Target, a cytidyltransferase-like domain-containing protein from the Parcubacteria group: MKNLGDRNICLKVIGNMRDLLFNCQAIKTNGCEKMVLTTGAFDVLHDGHFRYLNHAKSLGDVLVVGINDDDFVKKIKGPDRPYYNQQARALSLSEFDCVDMVYIFSFEEQVELIEIVEPKFFVMSESSHRKPTERKHQIDTVIKLGGKIVMLPPFSDIHSTDIIKELRAKG

Starting binder, a nanobody (VHH): QVQLVESGGGLVQPGRSLRLSCAASGYTSGFPYMAWYRQAPGKQRELVASILRLGNTKYADSVKGRFTISRDNGKNTVYLQMNSLKPEDTAVYYCNVGGRDYWGQGTQVTVSS

In silico complex, binder last:
């Protein structure tokens, strides 16, 4: 992982919605039409995340990973999460070769992120903390834009929550 | 090649209305993002309003409640309905479709007594 202080110098981590929009549009106009989007906390990474992201990438040309910002994670997982802050989570994901862009987004930006990316495939995990009914507006938006929902099974028995519990028990 | 043609500008008295339109061509899939920016003399270009393909809109605080952005996806056209115009709205208005290189030539709006 490249770490040059607190500055976001990684080309994969996009700093604002306008730049995300421009990058996605440029990619599509250059012929890379199969945009893949997946979202989540991606807090404490493990081999299941790697396999999940590689499978998501294999569906299309470009994989965009939306990371829940810290407040979003606290809203859905409680005040003791995330274990790693949003910048650390974004930088860790950017090191995967299969991840082409990373964007940190707020709870309020869930639908807008989909409208900006206009994904051909929106990939969700069957092991997600949030059920598909909690993502109805996101799913509906993908479908209205002509995209498809892809549900992927868990690729590992290991969960970030279990890892975090062990880390906190030692410290 | 993307081309943008703005129309609808003019000289009007304060309190009146204008409707701007911008037709985009040269890209068959259409544009996810369409927007109006404006630039007053000696000032930087600023966002006035934007609209996404499914109708999600954003407005600058200075125009909320007075201006309405809309689009016709079948015609690749974006509109700006400008009501209750003020002298502070005087500017050249530009259409943008989500790229630094995709700007129209602009249409002048002048609000003056």
């Amino acid at each position: 992982m490249k770490n040059l202080g607190d500055r976001n110098i990684c080309l994969k981590v996009i700093g604002n919605m306008r730049d995300l929009l421009f990058n996605c549009q440029a990619i599509k106009t250059n012929g890379c039409e199969k945009m893949v989007l997946t979202t989540g906390a991606f807090d404490v990474l493990h081999d299941g995340h790697f396999r999940y992201l590689n499978h998501a990438k294999s569906l299309g040309d470009v994989l965009v990973v939306g990371i829940n910002d810290d407040d979003f994670v606290k809203k859905i997982k409680g005040p003791d999460r995330p274990y790693y802050n949003q910048q650390a989570r974004a930088l860790s994901l950017s090191e995967f070769d299969c991840v082409d862009m990373v964007y940190i987004f707020s709870f309020e930006e869930q639908v807008e992120l989909i409208e900006i990316v206009e994904p051909k495939f929106f990939v969700m995990s069957e092991s997600s903390h949030r059920k598909p009914t909690e993502r109805k507006h996101q799913i509906d938006t993908v479908i209205k834009l002509g995209g498809k929902i892809v549900m992927l099974p868990p690729f590992s028995d290991i969960h970030s929550t279990d890892i975090i519990k062990e880390l906190r028990a030692k410290g | 090649q993307v081309q943008l043609v703005e129309s609808g500008g003019g000289l009007v008295q304060p309190g009146r209305s204008l409707r701007l339109s911008c037709a985009a061509s040269g890209y068959t899939s259409g544009f996810p993002y369409m927007a109006w920016y404006r630039q007053a003399p000696g000032k930087q270009r600023e966002l006035v309003a934007s609209i996404l393909r499914l109708g999600n809109t954003k407005y600058a605080d200075s125009v909320k409640g007075r201006f309405t952005i809309s689009r016709d996806n079948g015609k690749n056209t974006v509109y700006l309905q400008m009501n209750s115009l003020k002298p502070e709205d005087t500017a050249v208005y530009y259409c943008n479709v989500g790229g630094r290189d995709y700007w129209g030539q602009g249409t002048q709006v002048t609000v003056s007594s």

The site was largely helical. On the target, it comprised one stretch bearing R18, D19, L21, F22, Q25 and T29, an acidic stretch bearing V111, E112, E115, I116 and the loop residue E118, and a third bearing T141, K144 and L145. All structures and binding outcomes described here were computed, and none came from an experiment. Residues are numbered sequentially along each chain, not by an antibody scheme.

In the starting nanobody, CDR1 residues Y27, F31, P32 and Y33 rested against target T29, Q25, E118 and L21, respectively. CDR2 met the acidic stretch and target K144 and L145, while CDR3 made a backbone hydrogen bond to target Q25. Each trial modified the best design so far, called the incumbent, and was compared with it.

Trial 1 combined R53I, N56K and G98E and was predicted to diminish binding sharply. In the incumbent, binder R53 formed a salt bridge with target E118, binder N56 hydrogen-bonded to target E115, and binder G98 only grazed target L21, F22 and Q25. The variant could not be placed reliably on the target, so its contacts were unknown, and no single replacement could be blamed.

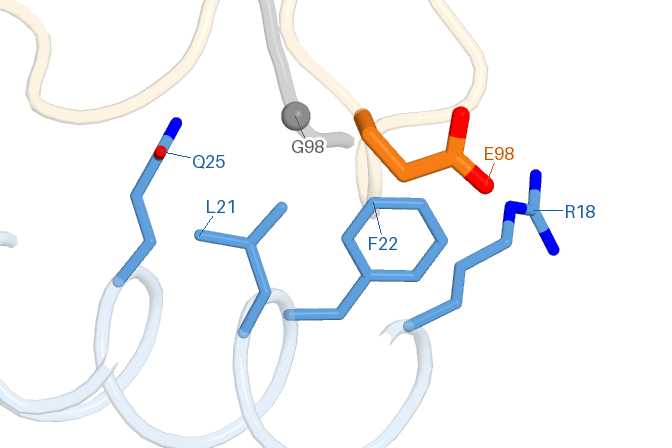
G98E is overlaid on the incumbent's pose near target R18, L21, F22 and Q25, with the old residue in gray, the new side chain in orange and target residues in blue. In every panel, a dashed line is a polar contact in that particular model; some don't hold up in repeat predictions, and the text doesn't count them.

In trial 2, P32S, R53N and G98E were together predicted to diminish binding greatly. Binder P32 and R53 had both lain against target E118, and no dependable pose emerged after the change. Disruption around that glutamate was one plausible cause, and a new negative charge near the hydrophobic target residues L21 and F22 was another.

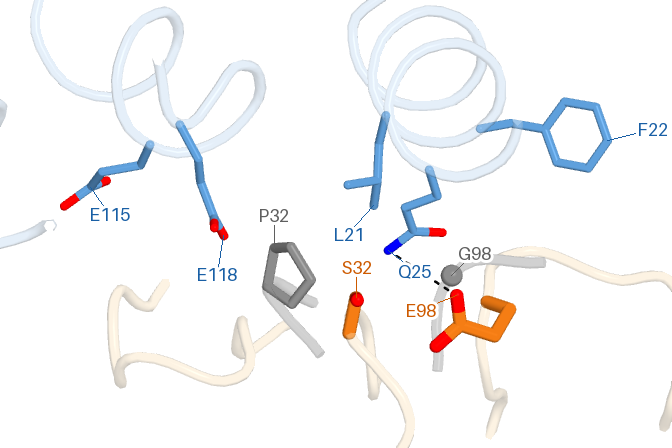
P32S and G98E are shown with target L21, F22, Q25, E115 and E118.

Trial 3 made the single replacement K58Y, which was predicted to diminish binding severely. The binder's lysine had paired with target E112, and the variant's placement was uncertain. A neutral tyrosine cannot form that salt bridge, which suggested that the charge pair mattered.

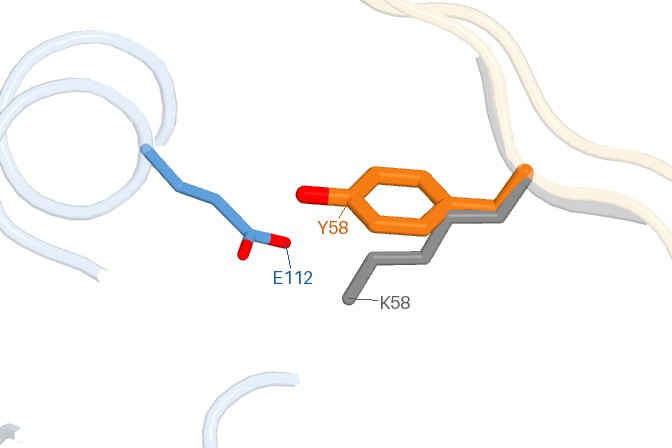
K58Y is overlaid on the incumbent's pose beside target E112.

With Y33G, in trial 4, predicted binding was greatly diminished. Binder Y33 had packed against target L21, and glycine has no side chain to cover a leucine. Loss of this hydrophobic contact was a likely cause, perhaps along with added loop flexibility, although there was no reliable complex to inspect.

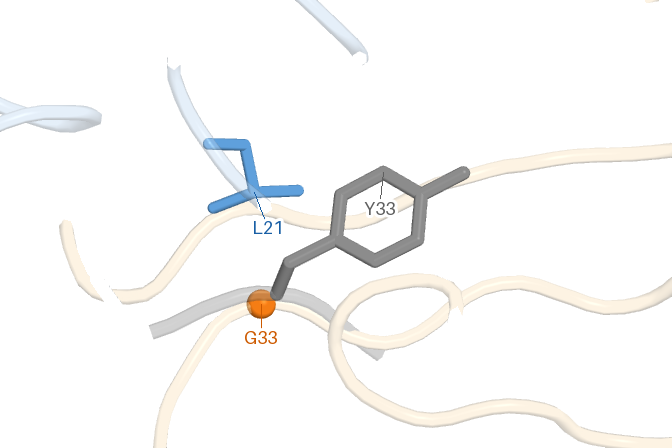
Y33G is superimposed on the incumbent's pose next to target L21.

Trial 5 introduced V97N and was predicted to diminish binding by a wide margin. Binder V97 had hydrogen-bonded to target Q25 through its backbone, which asparagine could also do, yet the variant had no well-defined pose. The contacts therefore did not explain the result. The branched, nonpolar valine may have helped to shape CDR3.

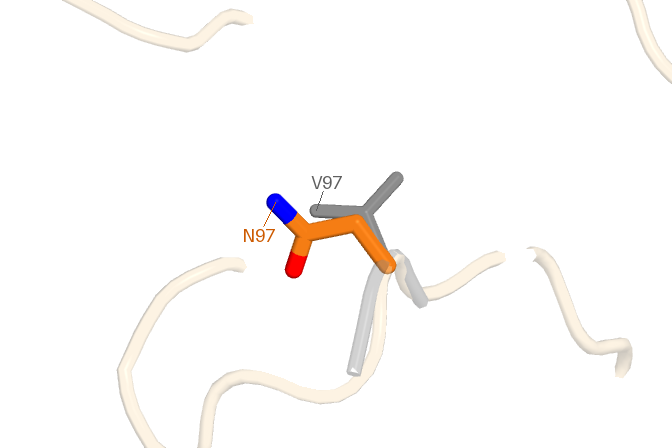
V97N is shown with no target residue close enough to be drawn.

F31T, L54V and G99N, tested together in trial 6, were predicted to diminish binding steeply. Binder F31 had leaned on target Q25 and binder L54 on target K144 and L145, while binder G99 had scarcely reached target F22. The new contacts could not be established. Shortening two packing side chains may have been costly, as may replacing a flexible glycine.

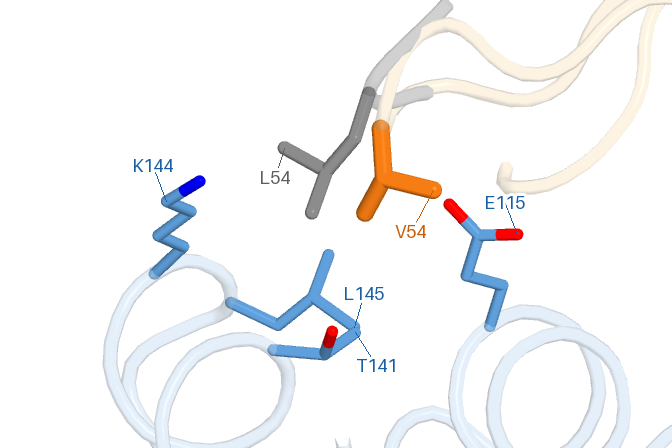
L54V is overlaid on the incumbent's pose among target E115, T141, K144 and L145.

Trial 7 brought in P32S, Y33I and L52F, and computed binding was strongly diminished. The original binder residues had contacted target E118, L21, and the E115 and I116 pair, respectively. Reshaping all three surfaces may have spoiled the fit, but the variant gave no trustworthy pose and the effects could not be separated.

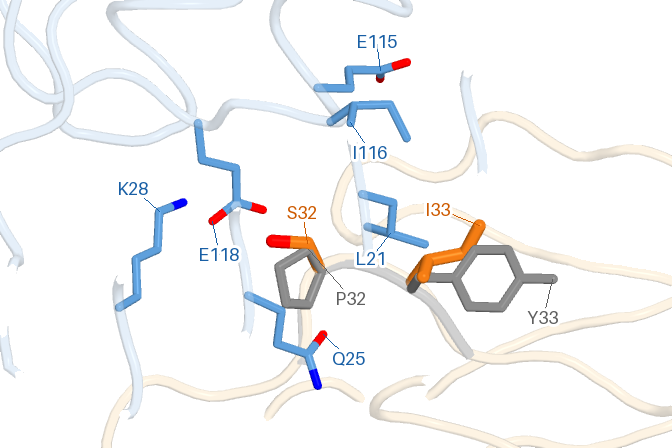
P32S and Y33I are laid onto the incumbent's pose near target L21, Q25, E115, I116 and E118.

In trial 8, N56K alone was predicted to diminish binding sharply. Binder N56 had hydrogen-bonded to target E115, and although lysine might seem a natural partner for glutamate, the variant could not be positioned with confidence. Positive charge was apparently not enough here, and hydrogen-bond geometry may have mattered more.

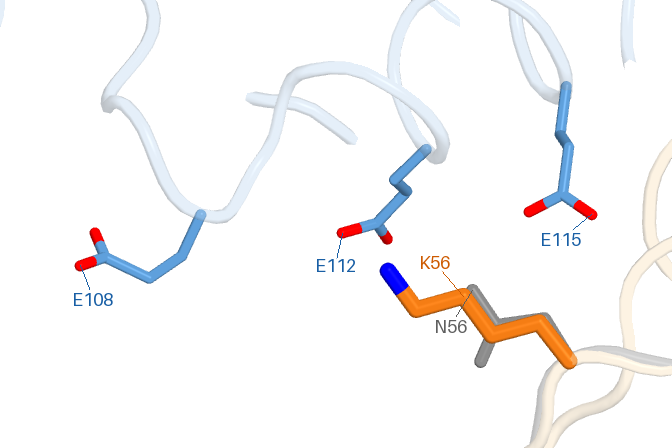
N56K is overlaid on the incumbent's pose with target E108, E112 and E115.

R53Q followed in trial 9 and was predicted to diminish binding greatly. The binder's arginine had lain along target E118 and L145 while forming a salt bridge with E118. Glutamine is shorter and uncharged, so it probably could not fill both roles, though its contacts remained unresolved.

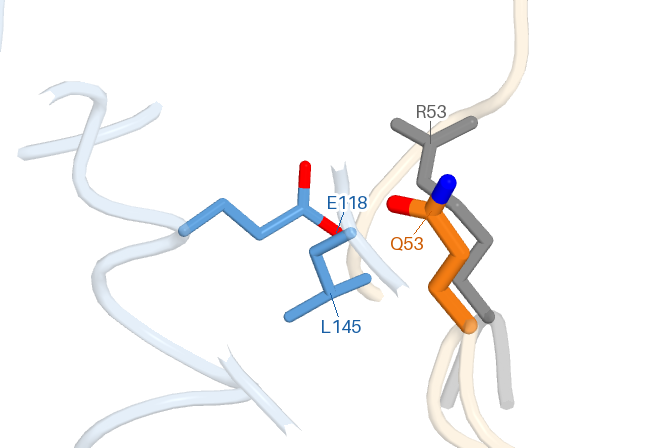
R53Q is superimposed on the incumbent's pose beside target E118 and L145.

Trial 10 joined Y27H, N56W and K58R, a set predicted to diminish binding severely. These binder positions had supplied packing against target T29, a hydrogen bond to E115 and a salt bridge with E112. No convincing pose was found. Since arginine preserved the charge at position 58, the other replacements were the likelier causes, but neither was tested alone.

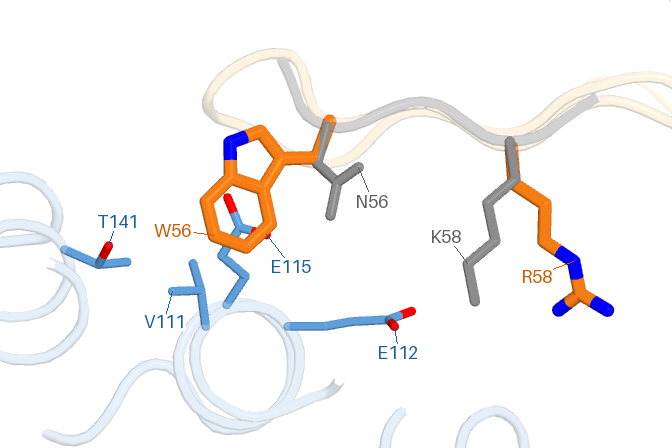
N56W and K58R are laid onto the incumbent's pose near target V111, E112, E115 and T141.

For R53N, in trial 11, modelled binding was heavily diminished. The variant lacked a reliable pose, and asparagine, like glutamine, offered neither the charge nor the reach with which arginine had met target E118 and L145. This replacement alone could have accounted for trial 2, leaving the effect of G98E undetermined.

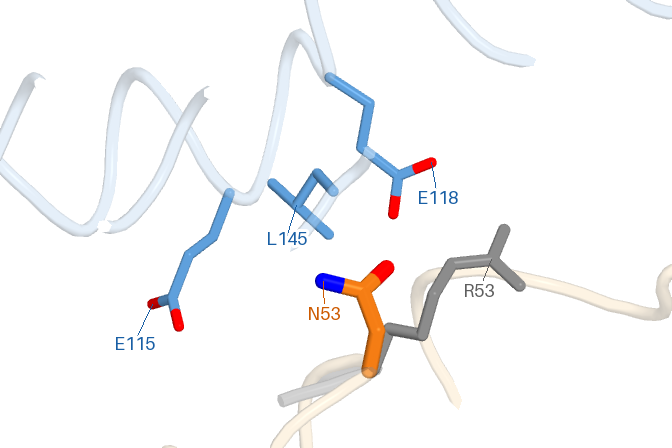
R53N is overlaid on the incumbent's pose with target E115, E118 and L145.

Trial 12 combined N56R, K58R and G98H and was predicted to boost binding. Where asparagine had made a hydrogen bond, binder R56 formed a salt bridge with target E115 and packed against E112 and E115. Binder R58 kept the salt bridge with target E112, and binder H98 settled against target F22, which glycine had only brushed. Arginine's flat guanidinium group may have engaged the carboxylate in a way that lysine at position 56 could not, and the histidine ring plausibly suited the aromatic F22. The gain could not be assigned to any one replacement, and all three were carried forward in the new incumbent.

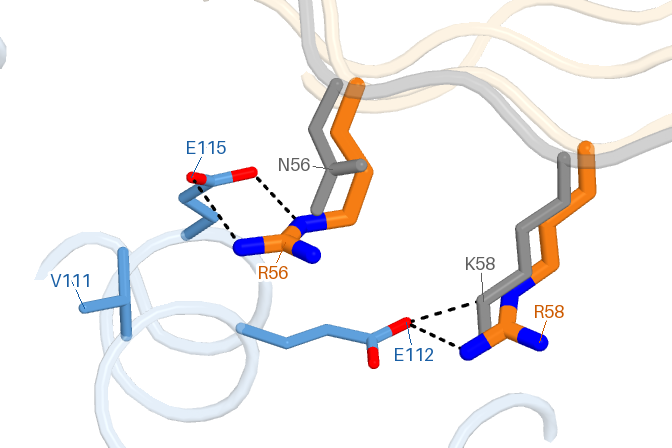
N56R and K58R are shown with target V111, E112 and E115.

In trial 13, L52Y was predicted to boost binding over that incumbent. Binder Y52 retained leucine's contacts with target E115 and I116 and added both packing and a hydrogen bond with E112. Elsewhere, binder R100 came to rest against target R18, while binder R56 stopped packing against target E112. Tyrosine seemed to suit this mixed surface, offering a ring to the nonpolar part and a hydroxyl to the acid. The variant became the incumbent.

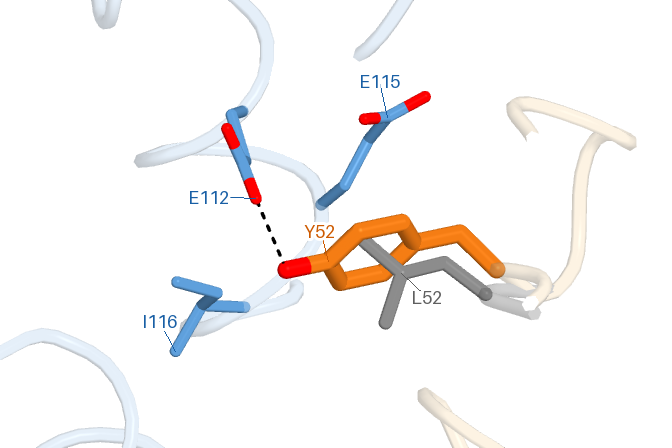
L52Y is shown with target E112, E115 and I116.

Y52F, R56K and H98G made up trial 14 and were predicted to diminish binding greatly. Binder F52 kept its packing but lost the hydrogen bond to target E112, and binder K56 touched target E115 without a salt bridge. Binder G98 hardly reached target L21 and F22, both of which H98 had covered in the incumbent, and binder R100 lost its packing against target R18 and F22. These losses were consistent with roles for the hydroxyl, guanidinium and imidazole groups, without showing which mattered most. The incumbent was retained.

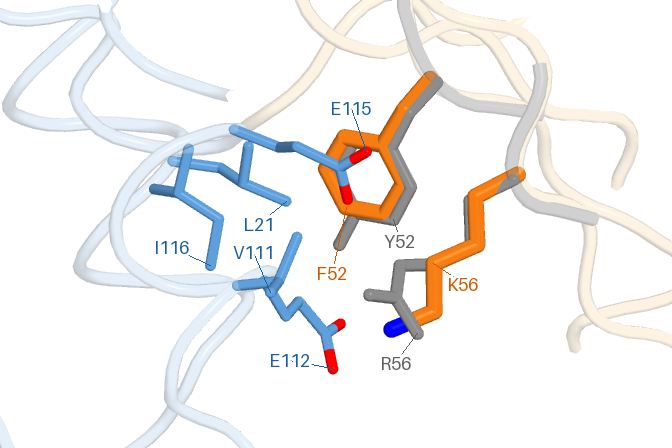
Y52F and R56K are shown with target L21, V111, E112, E115 and I116.

Trial 15 tested Y27F, which was predicted to diminish binding sharply. Binder Y27 had rested on target Q25 and T29, and the variant could not be reliably placed. Phenylalanine keeps the ring, so packing did not readily explain the loss. The hydroxyl appeared to matter, although no hydrogen bond from it to the target had been identified.

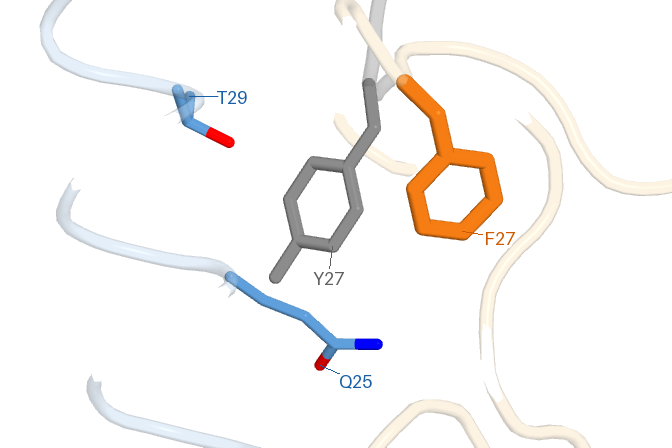
Y27F is overlaid on the incumbent's pose beside target Q25 and T29.

The best design overall came from trial 13 and carried L52Y, N56R, K58R and G98H. Its interface was modelled with confidence, and together the replacements were predicted to boost binding greatly over the start.

Final binder: QVQLVESGGGLVQPGRSLRLSCAASGYTSGFPYMAWYRQAPGKQRELVASIYRLGRTRYADSVKGRFTISRDNGKNTVYLQMNSLKPEDTAVYYCNVHGRDYWGQGTQVTVSS

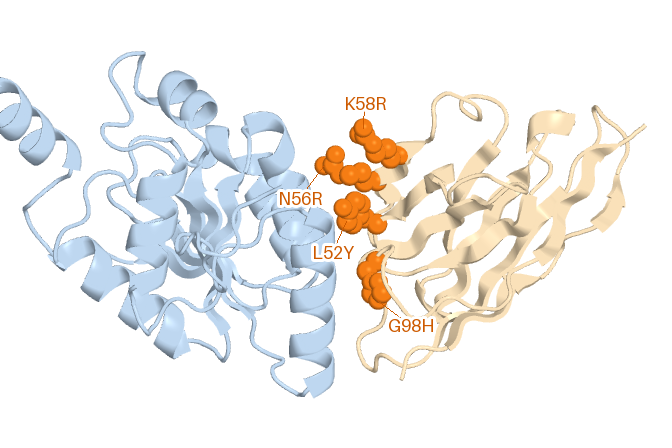
The whole final complex is shown with the target in pale blue, the binder in pale orange and the side chains that differ from the start as orange spheres.

Taken together, the predictions favored a CDR2 that met the target's glutamates with arginines: binder R53 at target E118, R56 at E115 and R58 at E112, although lysine at position 58 also made that salt bridge. They favored tyrosine at binder position 52, spanning target E112, E115 and I116, while binder L54 remained against target K144 and L145. On the other side of the site they favored rings, with binder Y27 on target Q25 and T29, Y33 on L21 and, as part of a combined change, H98 on L21 and F22. CDR3 completed the interface through backbone hydrogen bonds from V97 to target Q25 and from G99 to target R18, and through R100, which lay against target R18 and F22 and formed a salt bridge with D19. The clearest choices to avoid in the binder, each predicted to be costly on its own, were neutral amides at position 53, lysine at 56, tyrosine at 58, glycine at 33, asparagine at 97 and phenylalanine at 27.